Interviewer: The target is an NAD-dependent epimerase/dehydratase family protein from Streptomyces.

Its sequence: MPDTHSTATPAIPRRALVTGAAGFIGSHLAQTLAQAGTTVIGVDRRDPTRDQTAAANLAPLHGLPGYLHITADLLNCAIDPLLFDADAIFHLAGIPGVRPSWGPQFSEYVNANILATQRLLDAATRMRVPRLVVASSSSV

The starting nanobody, numbered sequentially along the chain: QVQLVESGGGLVQPGGRLRLSCAASGFTIDYAFMQWYRQSPGTERELVAAILVSVNATDYGDSVKGRFTISRDNAKTTVYLEMNSLKPEDTATYYCSADGRRRIYWGRGTQVTVSS

Here is the predicted structure of the unmutated complex.
């Protein structure tokens, strides 16, 4: 039995949005969820036809039952339709690991990620999504 | 109650085309995640195509990409599979599925046979 203080593993969601799905962590999470029976909508602004790392990460998801990949930018796309009937959001877009994070371009990068996250949170509230998981990075 | 009914299967020659329909009743498809699967005797079910209706986002299995097109008509509560350049390897029973909020629903299937 899980423990009695709500530290138990959450139930497998029926439908989840995974942002950053073309990244290393996002693609592995999406695969695990879909193999467990979750309907997974993956969203990432990286285009796998022009980004070899994204293509490699997404390759195991091709033809996987329950997975659909959408190349879209959270700053610009309509988010609400992606969240209908969603039980969970796994927000992995914008996870640090990008070496060109120094200087004035870093401020623009951070601001764009904050804005995308705010748009996603607003949509999650409107669509009454019960679970939002935001990945944090740790220095290694 | 949710019901999915496939139609449009049949016998066709190689290089031919067919259009399958999956008519849904008991729910709207406006926000549905719907898929086409196929299965030949002695094989596992294979994903053919998927659509998230709310944004008209689609994806396809590698073996059918470029030849098959999934689409929808929300007014008719129907999802289609347009199959072009059919090959004998496409011979299978084709199933429609819909991810409802409580469970996945399946149709009874429709047979497609590609034979010269």
């Amino acid at each position: 039995m899980p423990d009695t203080h709500s530290t138990a593993t959450p139930a497998i969601p029926r439908r989840a949005l995974v942002t950053g799905a073309a990244g290393f962590i996002g693609s592995h999470l999406a695969q695990t969820l879909a193999q467990a029976g979750t309907t997974v909508i993956g969203v990432d602004r990286r285009d796998p036809t022009r980004d070899q790392t994204a293509a490699a990460n997404l390759a195991p998801l091709h033809g996987l039952p329950g997975y659909l990949h959408i190349t879209a930018d959270l700053l610009n796309c309509a988010i609400d339709p992606l969240l209908f009937d969603a039980d969970a959001i796994f927000h992995l877009a914008g996870i640090p690991g990008v070496r060109p994070s120094w200087g004035p371009q870093f401020s623009e990068y951070v601001n764009a990620n904050i804005l995308a996250t705010q748009r996603l949170l607003d949509a999650a509230t409107r669509m009454r999504v019960p679970r939002l998981v935001v990945a944090s990075s740790s220095s290694v | 109650q949710v019901q999915l009914v496939e139609s449009g299967g049949g016998l066709v020659q190689p290089g031919g085309r067919l259009r399958l329909s999956c008519a849904a009743s008991g729910f709207t498809i406006d926000y549905a995640f719907m898929q086409w699967y196929r299965q030949s005797p002695g094989t596992e079910r294979e994903l053919v195509a998927a659509i998230l209706v709310s944004v008209n986002a689609t994806d396809y299995g590698d073996s059918v990409k470029g030849r098959f097109t999934i689409s929808r008509d929300n007014a008719k509560t129907t999802v289609y599979l347009e199959m072009n350049s059919l090959k004998p390897e496409d011979t299978a029973t084709y199933y429609c599925s819909a991810d409802g909020r409580r469970r996945i629903y399946w149709g009874r299937g429709t047979q497609v046979t590609v034979s010269s």

Designer: Every structure and binding effect here is computed, not measured.

Interviewer: What does G100R in CDR3 do?

Designer: It comes out ahead in the prediction and becomes the reference, the design to build on and compare against. Gly100 has no steady contact, whereas arginine packs against the target's Asp85 and forms a salt bridge. The binder's Arg101 loses its own bridge to Asp85, and its Tyr31 loses a backbone hydrogen bond to target Arg15, so the new pairing apparently outweighs both losses.

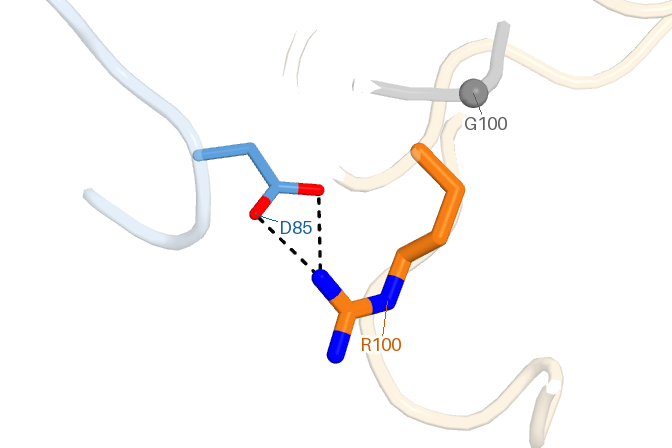
G100R beside target Asp85, with the old side chain in gray, the new in orange and the target in blue. Here and below, any dashes link polar atoms that lie close in one sampled model; only those that persist from model to model count as bonds in the text.

Interviewer: And Y31Q, F33S, D59N and R103E together?

Designer: They are expected to reduce affinity sharply. In CDR1, Phe33 lies against target Thr39, Ile41, Gly66 and Leu68, a patch that serine only grazes. The binder's framework also loses contact with target Gly63 and Pro65. New hydrogen bonds from Asn59 in CDR2 to the target backbone don't compensate. Gln31 still touches target Phe84, and binder position 103 stays peripheral. Losing the Phe33 ring is a plausible cause, but this design doesn't isolate it.

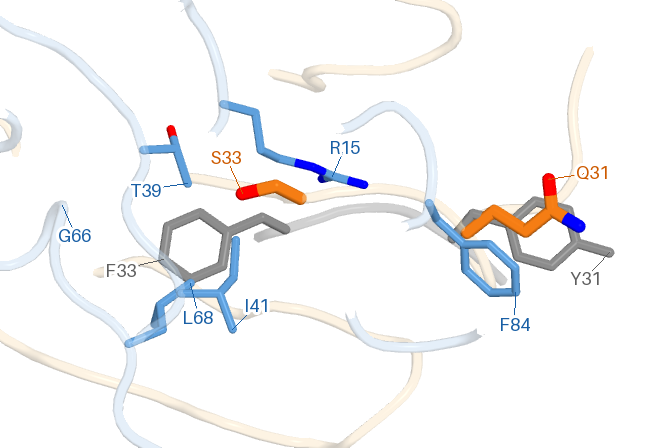
F33S and Y31Q with target Arg15, Thr39, Ile41, Gly66, Leu68 and Phe84.

Interviewer: What about Y31G alone?

Designer: That is predicted to stabilize the complex, and it joins G100R in the reference. This CDR1 position gives up the tyrosine's contact with target Phe84 but regains the backbone hydrogen bond to target Arg15. Glycine's flexibility may let the loop settle where that bond can form.

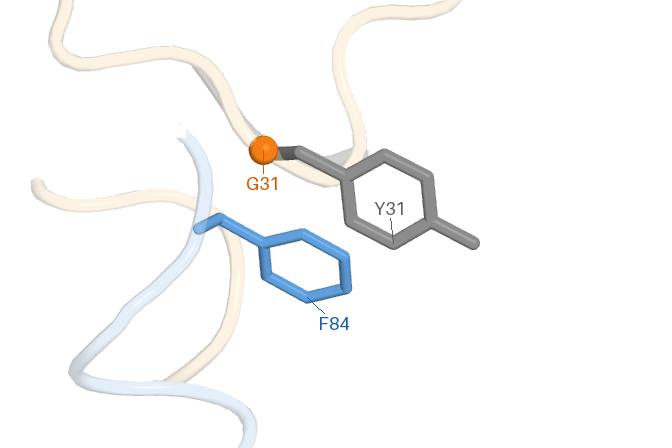
Y31G beside target Phe84.

Interviewer: How does R102I in CDR3 fare?

Designer: It comes out behind in the prediction, so arginine stays. Arg102 only brushes target Arg14, Asp85, Asp87 and Pro130. With isoleucine, binder positions 102 and 103 both gain backbone hydrogen bonds to Arg14, so the contacts don't explain the decline.

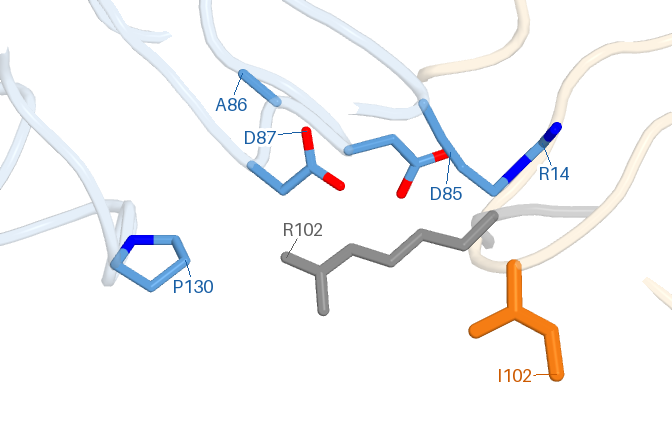
R102I with target Arg14, Asp85, Ala86, Asp87 and Pro130.

Interviewer: And R102K?

Designer: Predicted affinity is essentially unchanged, and the reference stands. Lysine keeps the positive charge and replaces those glancing contacts with a backbone hydrogen bond to target Arg14 and a salt bridge to target Asp87. Such pairs can earn little when water competes for the charges, which may apply here.

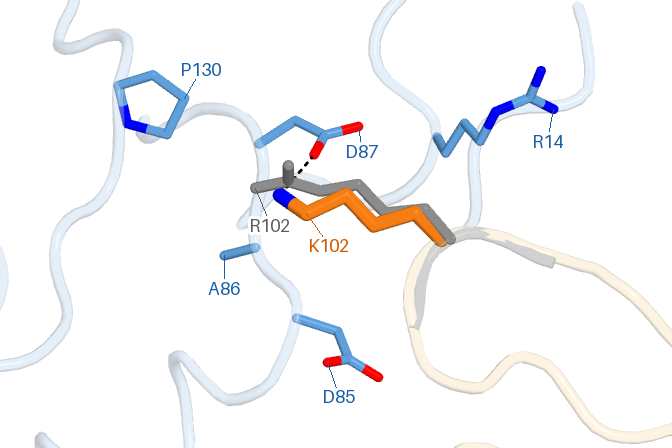
R102K among target Arg14, Asp85, Ala86, Asp87 and Pro130.

Interviewer: What happens with F33R?

Designer: The design is far less likely to bind, by the model, and is dropped. It has no reliable placement on the target, so I can't describe the arginine's contacts. Phenylalanine covers target strand residues Thr39, Ile41 and Leu68, and a charge is probably hard to bury against that largely nonpolar surface.

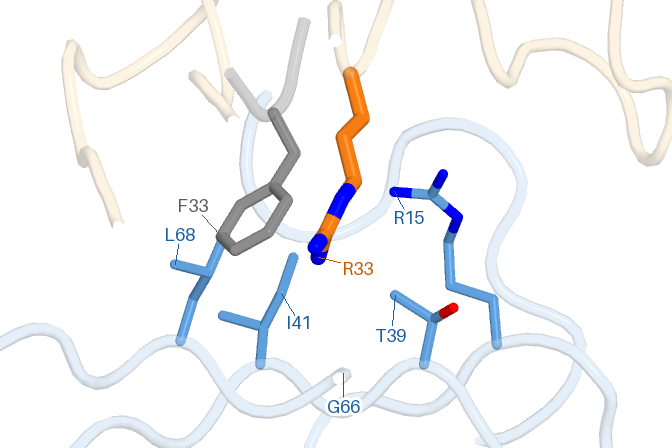
F33R with target Arg15, Thr39, Ile41, Gly66 and Leu68.

Interviewer: What does R102F give?

Designer: It comes out level in the prediction and isn't kept. Where arginine hardly engages, phenylalanine rests against target Arg14, Asp85 and Asp87 and makes a backbone hydrogen bond to Arg14. A positive charge therefore seems unnecessary. Isoleucine's problem might instead be its branching close to the backbone.

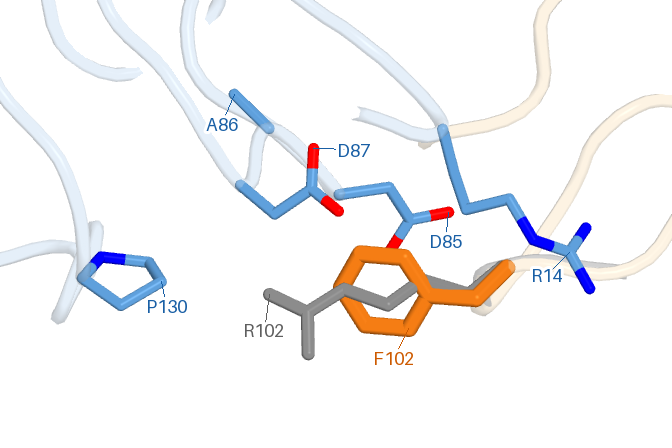
R102F near target Arg14, Asp85, Ala86, Asp87 and Pro130.

Interviewer: And D99P, also in CDR3?

Designer: It is predicted to destabilize the complex severely, so aspartate stays. Asp99 holds target Arg15 through both a salt bridge and a backbone hydrogen bond, and it hydrogen-bonds to target Thr39. Proline, with neither a charge nor a backbone NH, merely leans on Thr39. The binder's Arg100 and Arg101 also lose contacts with target Asp85, suggesting that the disturbance spreads along the loop.

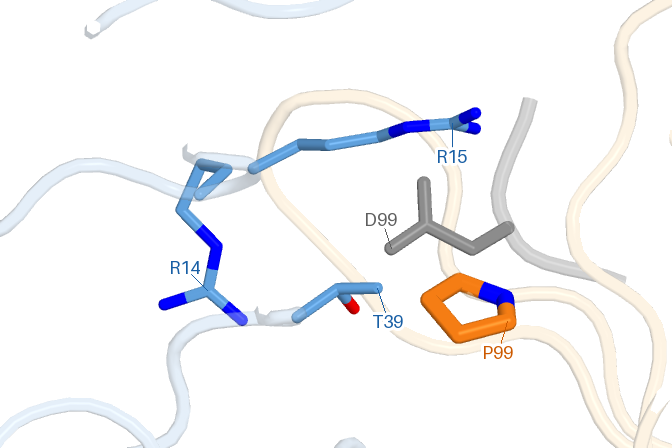
D99P with target Arg14, Arg15 and Thr39.

Interviewer: What about M34V, A50V, L52F and S54A together?

Designer: They are expected to enhance affinity, and all four enter the reference. In CDR2, Val50 packs against target Leu68, which alanine scarcely reaches. Phe52 keeps leucine's contact with target Ile41 and adds Leu82 and Phe84. Ala54 gives up serine's hydrogen bond to the backbone of target Pro81 but still sits against Pro81 and Phe84. Position 34 in CDR1 has no steady contact either way.

Elsewhere, the binder's Phe33 reaches target Tyr67, and its Gln35 and Arg102 gain hydrogen bonds to the target backbone at Gly66 and Ala86, respectively. Fuller coverage of the hydrophobic surface is a likely explanation, though no single substitution can take the credit.

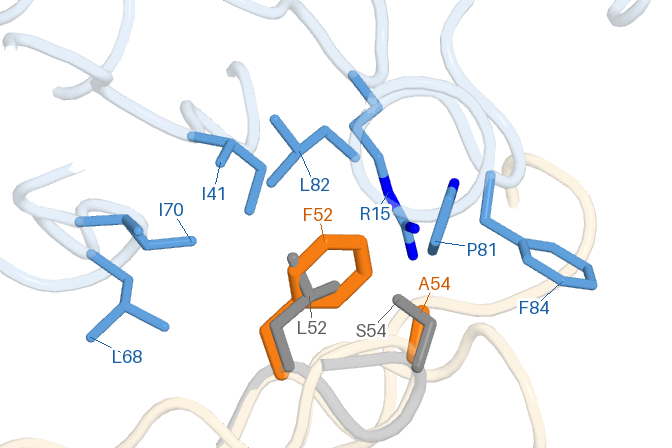
L52F and S54A with target Arg15, Ile41, Leu68, Ile70, Pro81, Leu82 and Phe84.

Interviewer: How does F33I compare with that reference?

Designer: It falls behind in the prediction and is set aside. Isoleucine touches target Arg15 instead of the ring's broad patch of Thr39, Ile41, Gly66, Tyr67 and Leu68. The binder's Phe52 picks up Leu68, but its Gln35, Tyr37 and Leu47 lose their hold on the target loop around Pro65. Hydrophobicity alone seems insufficient without the ring's size and flat shape.

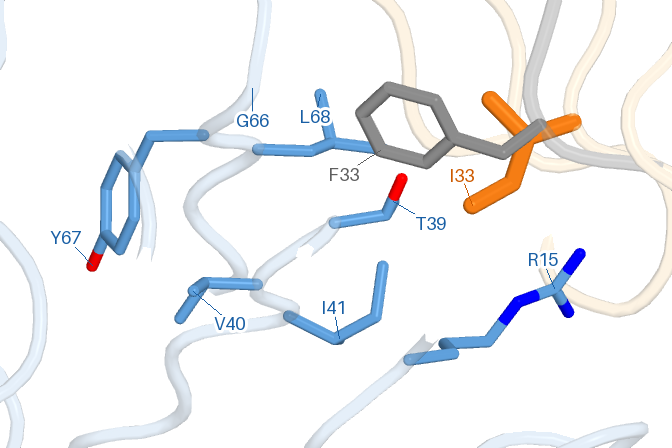
F33I with target Arg15, Thr39, Val40, Ile41, Gly66, Tyr67 and Leu68.

Interviewer: And G31M, A32W, D99Y and R102W?

Designer: By the model, this design is much less likely to bind, and the reference holds. No dependable binding arrangement emerges. Tyrosine cannot reproduce Asp99's salt bridge to target Arg15, and added bulk at binder positions 31 and 32 might crowd that same arginine. Those effects can't be separated from each other or from that of R102W.

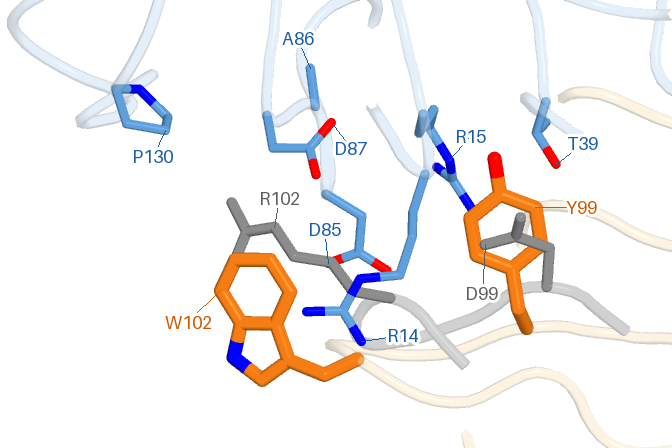
R102W and D99Y, laid onto the reference's pose, with target Arg14, Arg15, Thr39, Asp85 and Asp87.

Interviewer: What does D99E do by itself?

Designer: It is expected to leave affinity about where it is, so Asp99 remains. Glutamate preserves the salt bridge and backbone hydrogen bond to target Arg15, along with the hydrogen bond and packing at Thr39. The site appears to accept an acidic side chain of either length.

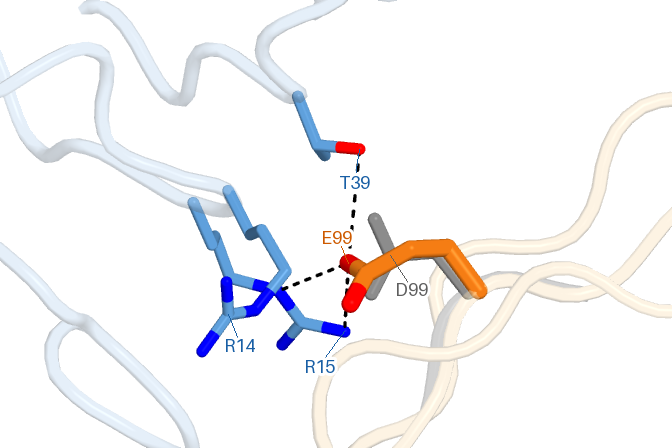
D99E beside target Arg14, Arg15 and Thr39.

Interviewer: And R102A?

Designer: The complex is predicted to be about equally stable, and the reference is unchanged. Alanine loses arginine's hydrogen bond to the backbone of target Ala86 but still contacts Arg14. The long side chain seems to contribute little overall.

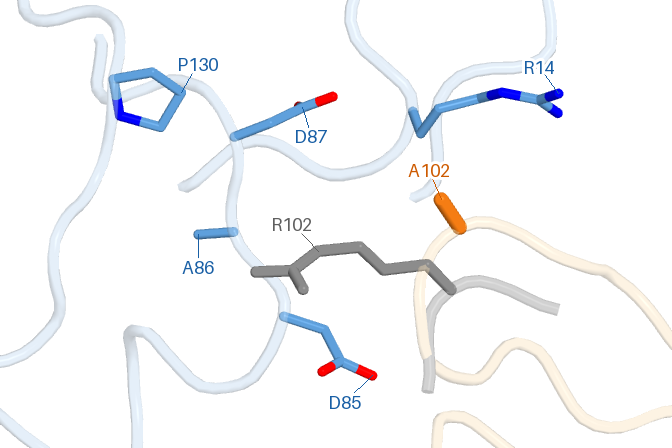
R102A with target Arg14, Asp85, Ala86, Asp87 and Pro130.

Interviewer: What about G31P, F33L, D99T and R102M?

Designer: That design comes out far behind in the prediction and is discarded. Its position on the target is too uncertain to assign contacts. It removes both the binder's ring at 33 and its acid at 99, while proline stiffens position 31, whose backbone bonds to target Arg15 in the reference. Any of these could contribute.

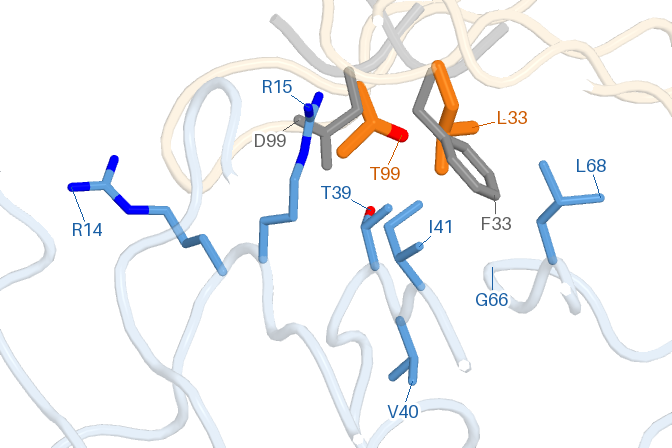
F33L and D99T, laid onto the reference's pose, with target Arg15, Thr39, Ile41, Gly66 and Leu68.

Interviewer: And G31L, A32P, F52L and T58I?

Designer: They are predicted to destabilize the complex greatly, and none is kept. Again, the model finds no trustworthy placement. Leucine at binder position 52 may give up the ring's reach to target Leu82 and Phe84, and the CDR1 substitutions may reshape the loop beside target Arg15. The binder's Thr58 only skims target Leu68 in the reference. The individual effects are unresolved.

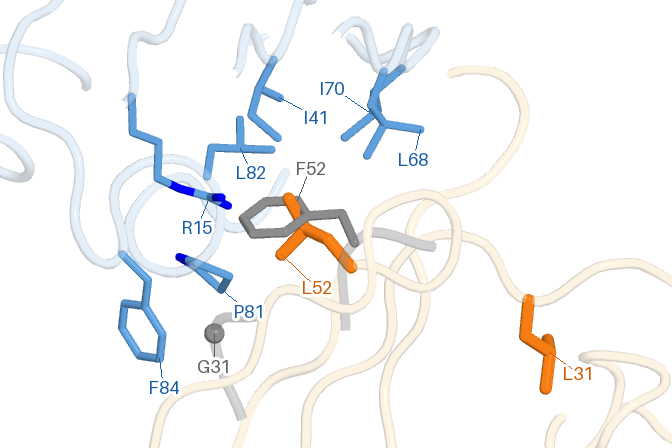
F52L and G31L with target Arg15, Ile41, Leu68, Ile70, Pro81, Leu82 and Phe84.

Interviewer: Which design is best overall?

Designer: The one carrying Y31G, M34V, A50V, L52F, S54A and G100R. It comes out far ahead of the start in the prediction, with a confidently modelled interface.

Its sequence: QVQLVESGGGLVQPGGRLRLSCAASGFTIDGAFVQWYRQSPGTERELVAVIFVAVNATDYGDSVKGRFTISRDNAKTTVYLEMNSLKPEDTATYYCSADRRRRIYWGRGTQVTVSS

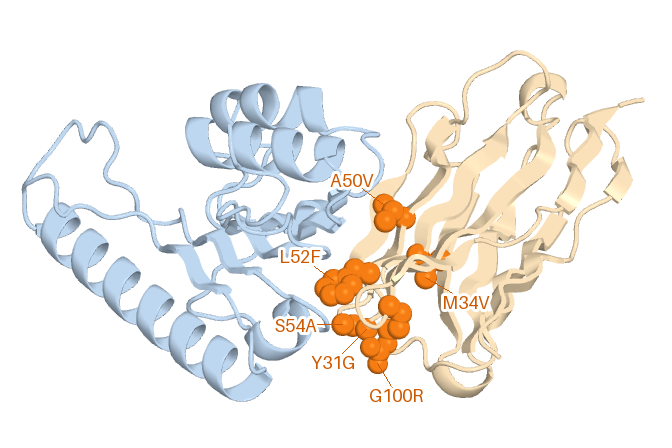
The whole final complex, with the target in pale blue, the binder in pale orange and the side chains that differ from the start as orange spheres.

Interviewer: What does this target want from a binder?

Designer: The predictions favor a hydrophobic face flanked by matched charges. The binder's Phe33 covers the target strands around Ile41 and Leu68. Val50, Phe52 and Ala54, favored as a group with Val34, carry that packing toward target Pro81, Leu82 and Phe84. In CDR3, the model prefers aspartate or glutamate at 99 for target Arg15 and Thr39, and arginine at 100 for target Asp85. At binder position 31, glycine is favored over tyrosine, with its backbone bonded to Arg15.

Binder position 102 tolerates arginine, lysine, phenylalanine or alanine, though isoleucine fares worse. Above all, the predictions argue against replacing the ring at 33 with a charged or smaller side chain, and against proline at 99.